User: What is the target, and where does the binder sit?

Expert: The target is a ThiS family protein from Enterococcus, possibly a single domain of it. The binder, a nanobody, sits across a set of strands and their neighboring loops. Both the structures and the binding outcomes here are computed, not measured.

User: These are the sequences, each numbered sequentially rather than by an antibody scheme.

Target: MMDINYLGKKQSFKISNLGEAINNLKGTDEDFKKAFFDQQEELKWNTVFVVNENVVEKNQIFSKELSEDSEVIVLLQLSGG

Starting nanobody: QVQLVESGGGLVQAGGSLRLSCAASGSTSRIIIMGWYRQAPGKERELVAAINLYLGSTYYADSVKGRFTISRDNAKNTVYLQMNSLKPEDTAVYYCAATPLFSEPPYWGQGTQVTVSS

Here is the predicted structure of the unmutated complex.
């Protein structure tokens, strides 16, 4: 189970690929989509993905396969106040 | 544990160009975002341009879109601000900033003066 933490809440997924889990959230959680994606449905520039305390680069999001005990944090840096 | 050294400021005529550089040293692996702020006399410091070092995505203030370009070197410890089509209202002290993960305060450079004469 992958746990994704964002906006003070957590969702668990049986999906092991980070990019697939994020796309699932984009499609099913309007608060997640509004918080992290712009009007062109692209990630906001200041989005940060942290997996087990390590920041993930853009090209690793869809290649990152996670274990059951993995914890993911999605946040905005420099959120403007 | 991070030092930022800015260079490239100066005096230029309107319509001209300048390229600012910001070299980061020290514990740079914790830096997530690097960018440029500016502050003109009597005004608040404003974010001009920034780059997310992990996603490669960029931000530009509306006042500089299409004229300024932020970039970084291959080692990802130096960022540049290419400033084209400069206007007198771009006159300010430009500060490099480096933002670490989470709520840690940003690191700041000393500032470099950019003066655009008409």

In the nanobody, is the predicted effect of Ile32 to His, Ile33 to Pro and Phe102 to Tyr positive, negative or null?

Expert: Strongly negative, with no reliable pose. In the starting design, Ile32 touches target Val48, Ile33 rests against target Trp45, Asn46, Gln77 and Leu78, and Phe102 meets target Leu75. Disturbing these hydrophobic contacts may be the cause, but no substitution can be singled out.

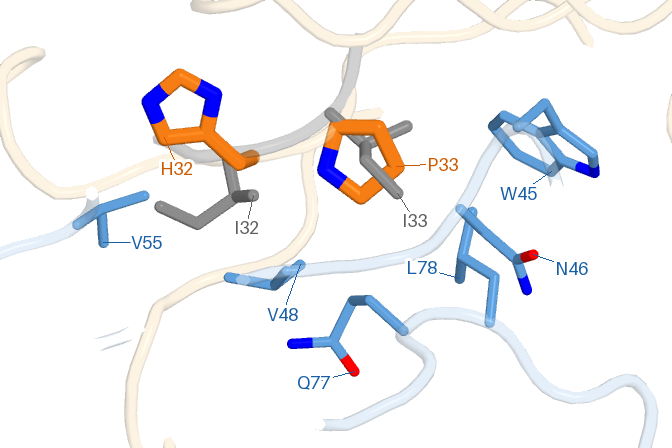
Ile33 to Pro and Ile32 to His laid onto the earlier pose near target Trp45, Val48 and Gln77, with old side chains gray, new ones orange and target residues blue. Here and below, any dashes link polar atoms that lie close in one sampled model; the text goes by what most predictions agree on, which may be fewer bonds.

User: Rate Tyr59 to Ile: is it predicted to help, hurt or be neutral?

Expert: It hurts. Both side chains touch target Trp45, but branched isoleucine probably covers the flat indole less well than a ring does. Binder Leu101 also loses target Val55, though Ile32 gains target Gln77.

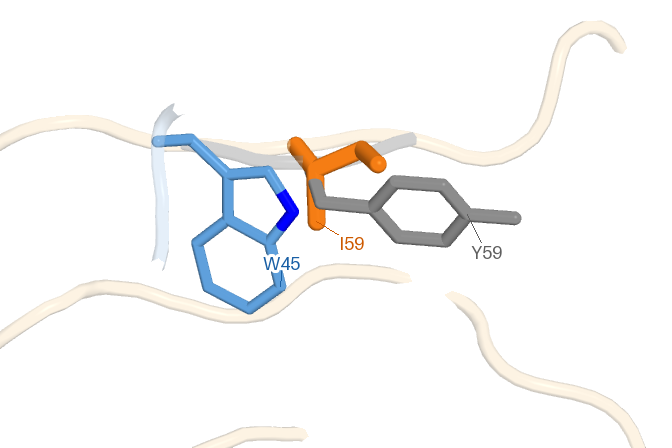
Tyr59 to Ile beside target Trp45.

User: With Ile33 to Thr, Asn52 to Trp and Leu101 to Val, is the mutant a stronger or weaker predicted binder?

Expert: Much weaker, and it cannot be placed with confidence. Asn52 normally hydrogen bonds to the backbone of target Trp45 and Thr47, where tryptophan may not fit. The other substitutions shorten side chains that reach target Leu78 and Val50, among others.

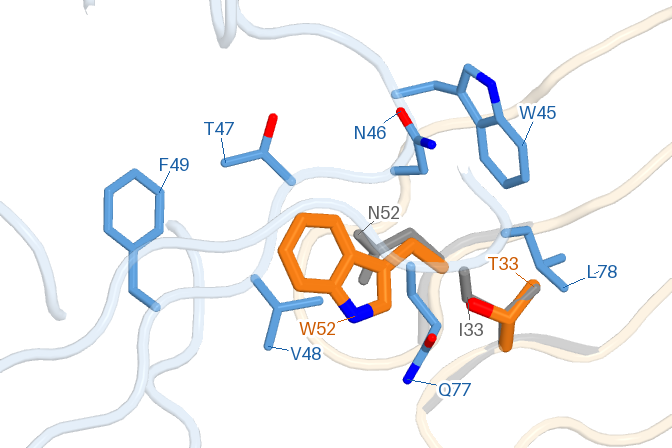
Asn52 to Trp and Ile33 to Thr on the earlier pose, near target Trp45, Thr47 and Leu78.

User: Do Leu55 to Trp, Ser57 to Arg and Leu101 to Asn improve the modelled fit?

Expert: No, predicted binding falls sharply and the pose is uncertain. Leu55 lies against target Thr47 and Lys58, and little Ser57 bonds to the backbone of target Trp45, so bulk may crowd both. Asparagine also seems a poor partner for the target valines under Leu101.

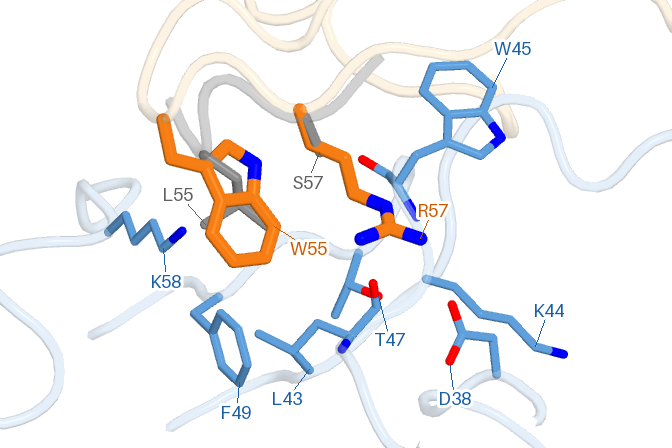
Leu55 to Trp and Ser57 to Arg on the earlier pose, near target Trp45, Thr47 and Lys58.

User: What is the predicted effect of Leu55 to Glu?

Expert: Negative. Glutamate forms a salt bridge with target Lys58, but the pose shifts. Binder Asn52 loses its backbone partners, and binder Tyr54 loses its main-chain hydrogen bond to target Lys58. Those losses apparently outweigh the charge pair and some new packing elsewhere.

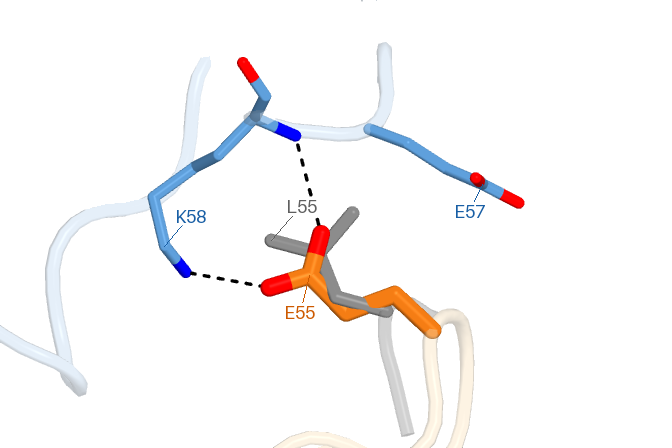
Leu55 to Glu near target Glu57 and Lys58, with the old binder laid onto the new pose.

User: How do Asn52 to Tyr, Ser57 to Arg and Phe102 to Ile rate in the predictions?

Expert: They hurt badly, leaving no trustworthy pose. Large side chains replace the small ones that bond to the target backbone around Trp45, and the ring against target Leu75 is gone. Any of these could be responsible.

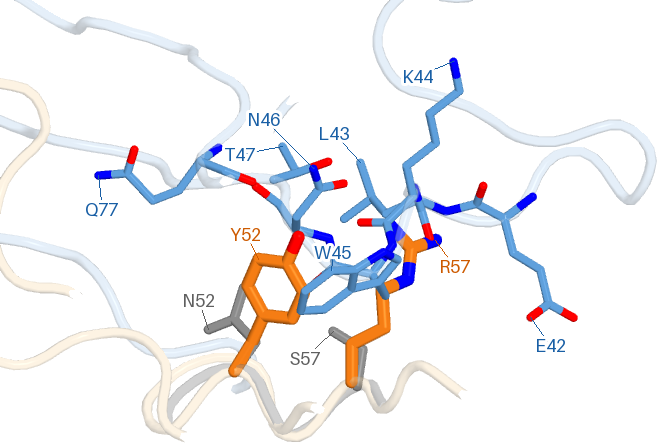
Asn52 to Tyr and Ser57 to Arg on the earlier pose, near target Trp45, Asn46 and Thr47.

User: Do Ile32 to Val, Thr99 to Asn and Pro106 to Leu give a stronger or weaker predicted binder?

Expert: A stronger one, which replaces the start as the best design so far. Val32 keeps target Val48 and adds target Val55 and Gln77. Asn99 hydrogen bonds to target Gln77, which threonine only leaned on. Leu106 reaches target Leu78, where proline had no steady contact. The credit belongs to the set.

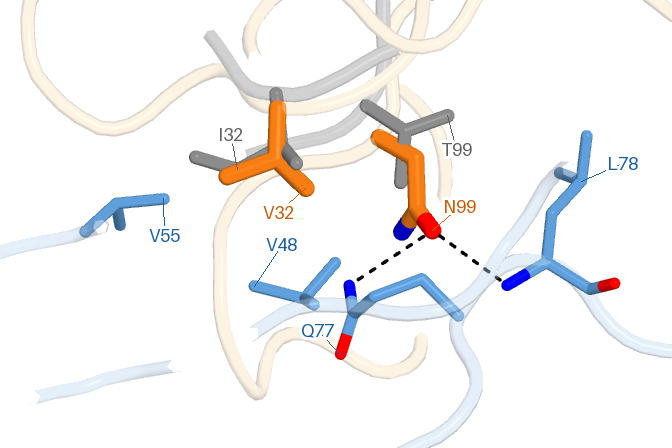
Thr99 to Asn and Ile32 to Val near target Val48, Val55, Gln77 and Leu78.

User: On that background, do Val32 to His, Ile33 to Ser and Phe102 to Leu improve the modelled fit?

Expert: No, predicted binding is far worse, with no dependable pose. Polar residues replace the aliphatic pair lying between target Val48 and Leu78, and the ring at target Leu75 goes too. Lost hydrophobic packing is a plausible reason.

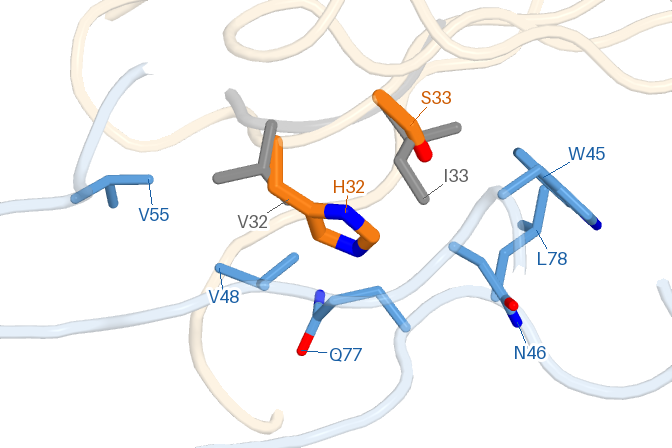
Val32 to His and Ile33 to Ser on the earlier pose, near target Trp45, Val48 and Leu78.

User: Is the predicted effect of Pro100 to Tyr positive, negative or null?

Expert: Essentially null, so proline stays. Either residue hydrogen bonds to target Gln77 through its backbone, which probably explains the tolerance.

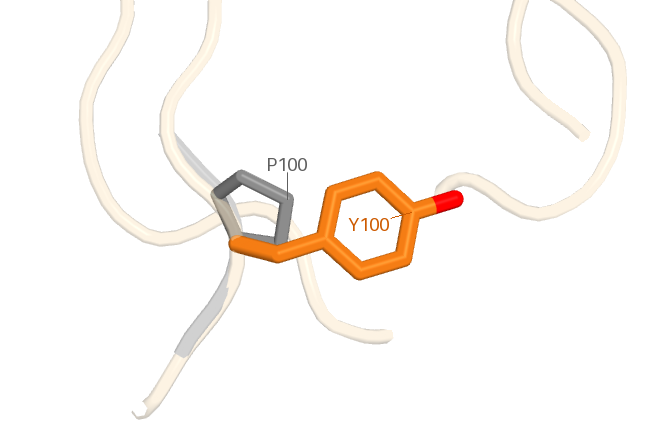
Pro100 to Tyr, with no target residue close enough to draw.

User: Are Ile51 to Glu, Asn52 to Asp and Leu106 to Ile expected to help or hurt?

Expert: They hurt greatly, and no convincing pose emerges. Aspartate lacks the amide donor that Asn52 can offer the target backbone. Ile51 only grazes target Trp45, so a charge there might instead unsettle the nanobody's fold. Isoleucine also reshapes the contact with target Leu78.

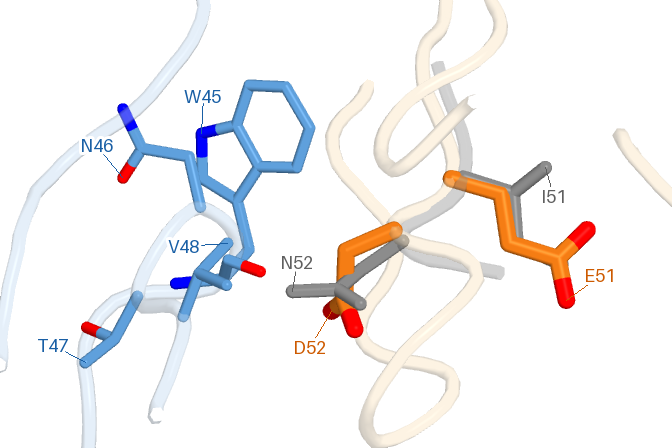
Asn52 to Asp and Ile51 to Glu on the earlier pose, near target Trp45 and Thr47.

User: Is the mutant with Asn52 to Leu, Tyr54 to Phe and Leu106 to Trp predicted to be stronger or weaker?

Expert: Far weaker, without a credible pose. Leucine cannot make the side-chain hydrogen bonds of Asn52. Tyr54, beside target Val55 and Glu57, loses its hydroxyl, and a much larger residue faces target Leu78. Their effects cannot be separated.

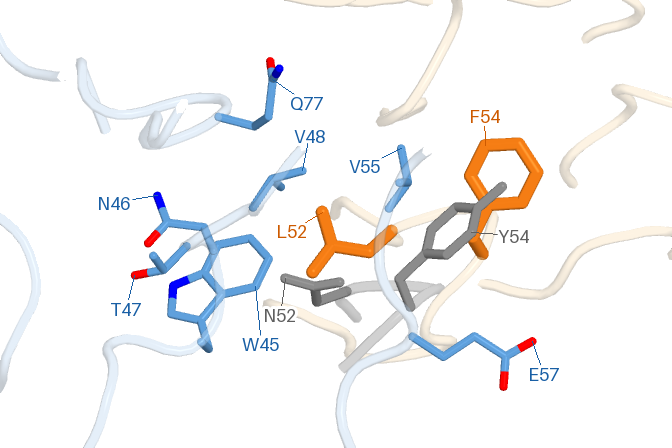
Asn52 to Leu and Tyr54 to Phe near target Trp45, Thr47, Val55 and Glu57.

User: Does Asn99 to Gln improve the modelled fit?

Expert: No, predicted binding worsens. Glutamine still touches target Leu78 but loses the hydrogen bond to target Gln77. The extra methylene probably carries the amide out of position.

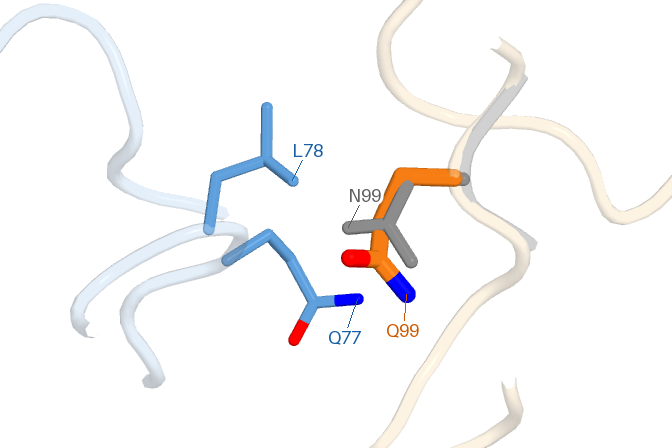
Asn99 to Gln near target Gln77 and Leu78.

User: What effect is predicted for Leu101 to Met?

Expert: A strongly negative one. Leucine touches both Val50 and Val55 of the target, while methionine keeps only Val55. This patch seems to need leucine's branched shape as well as its hydrophobicity.

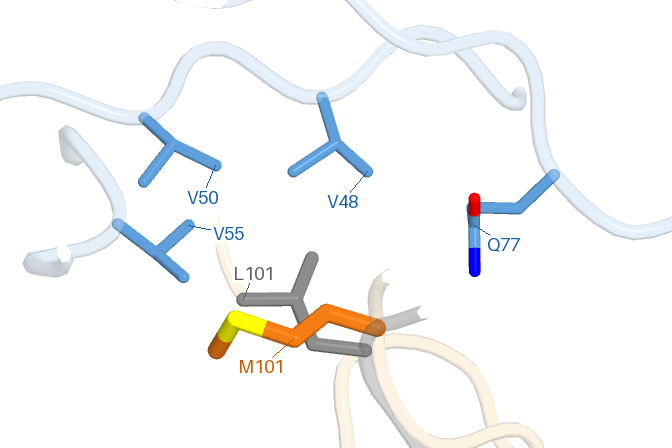
Leu101 to Met near target Val50 and Val55.

User: Rate the predicted effect of Tyr54 to Gly, Leu55 to Lys and Tyr59 to His.

Expert: They hurt severely, and the pose is unresolved. Glycine removes the ring against target Val55 and Glu57, lysine brings a like charge near target Lys58, and histidine offers target Trp45 a smaller ring. Each may contribute.

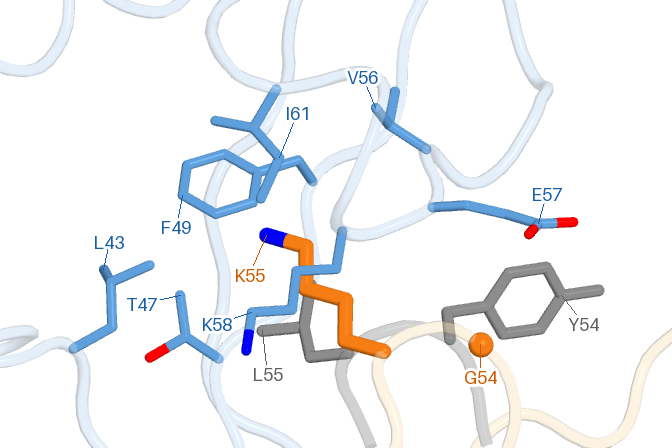
Leu55 to Lys and Tyr54 to Gly on the earlier pose, near target Thr47, Glu57 and Lys58.

User: Does Pro105 to Glu make a stronger or weaker predicted binder?

Expert: A stronger one, and it becomes the best design so far. Neither residue touches the target steadily, so contacts don't explain the gain. An effect on the CDR3 loop's shape is one possibility.

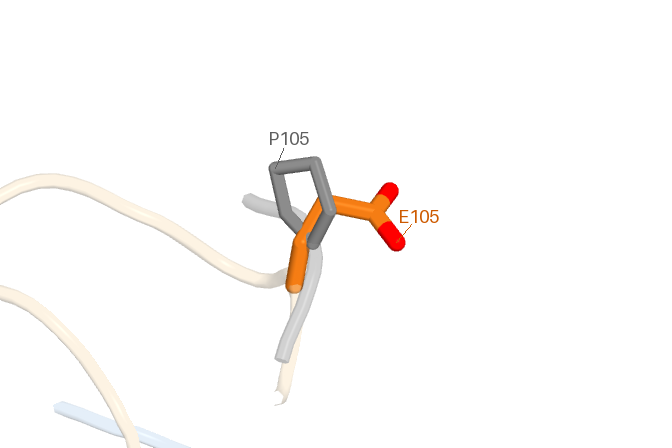
Pro105 to Glu, with no target residue close enough to draw.

User: With Glu105 kept, does Tyr59 to Phe improve the modelled fit?

Expert: No, predicted binding is about the same, and tyrosine stays. The ring still rests on target Trp45, so the hydroxyl seems dispensable.

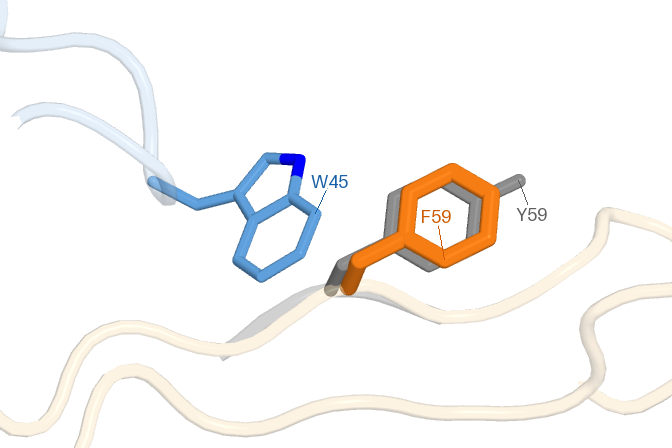
Tyr59 to Phe beside target Trp45.

User: Is the predicted effect of Leu55 to Tyr, Thr58 to Phe and Pro100 to Ser positive, negative or null?

Expert: Strongly negative. Tyr55 reaches more of the target than leucine does, bonding to the backbone of Phe49 and Val56. However, binder Tyr54 loses target Val56 and Glu57, binder Val32 loses target Val55, and Ser100 lacks the backbone bond to target Gln77. Phe58, like threonine, hardly meets target Trp45. The new contacts may come at their neighbors' expense.

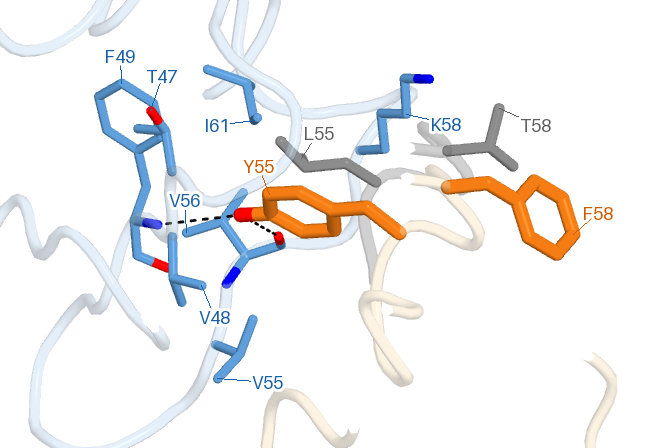
Leu55 to Tyr and Thr58 to Phe near target Thr47, Phe49, Val56 and Lys58.

User: Is Tyr59 to Arg predicted to help, hurt or be neutral?

Expert: Neutral, so it is not kept. Arginine also lies against target Trp45, perhaps using its flat guanidinium like a ring. Binder Glu104 gains a bond to the backbone of target Ser79, while Val32 and Leu101 lose target Val55.

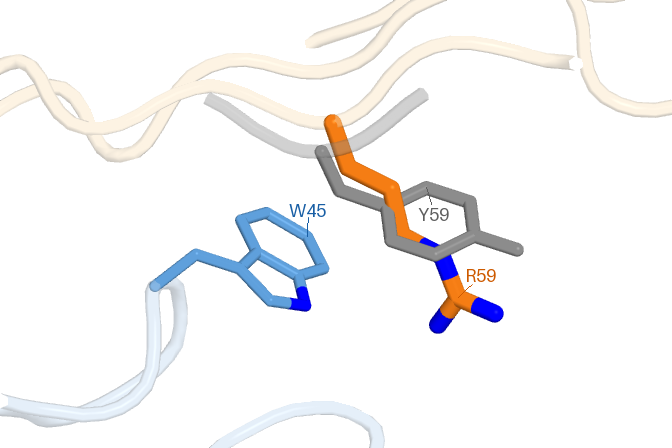
Tyr59 to Arg beside target Trp45.

User: Which design is best overall?

Expert: The one carrying Ile32 to Val, Thr99 to Asn, Pro105 to Glu and Pro106 to Leu. It is predicted to bind far better than the start, with a confidently modelled interface.

Final nanobody: QVQLVESGGGLVQAGGSLRLSCAASGSTSRIVIMGWYRQAPGKERELVAAINLYLGSTYYADSVKGRFTISRDNAKNTVYLQMNSLKPEDTAVYYCAANPLFSEELYWGQGTQVTVSS

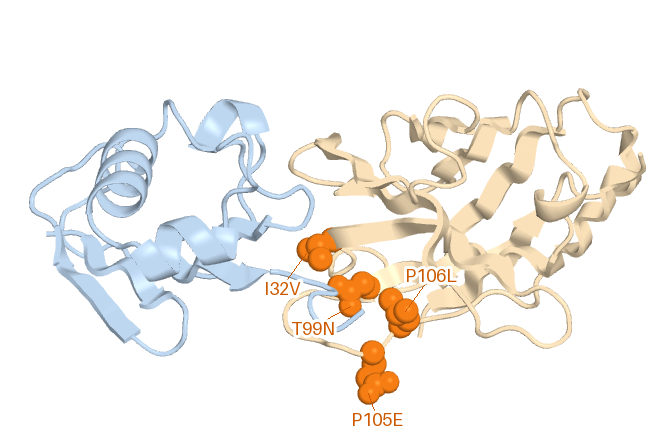
The whole final complex, with the target pale blue, the binder pale orange and side chains that differ from the start as orange spheres.

User: What does this target want from a binder?

Expert: The predictions favor hydrophobic packing with well-placed hydrogen bonds. Around target Trp45, that means small polar Asn52 and Ser57 bonding to the backbone, aliphatic Ile33, and a flat group at binder position 59, whether Tyr, Phe or Arg. Tyr54 and Leu55 cover the area around target Lys58. Leu101 and Phe102 take the strand patch of target Val50, Ile73 and Leu75. Target Gln77 and Leu78 suit Val32, Asn99 and Leu106 together, and Glu105 is favored for unclear reasons.

The predictions disfavor Ile59, Glu55, Gln99 and especially Met101 in the binder. Every mutant that replaces Ile33, Asn52, Tyr54, Ser57 or Phe102 loses a reliable pose, so these look safest left alone, although none is tested singly.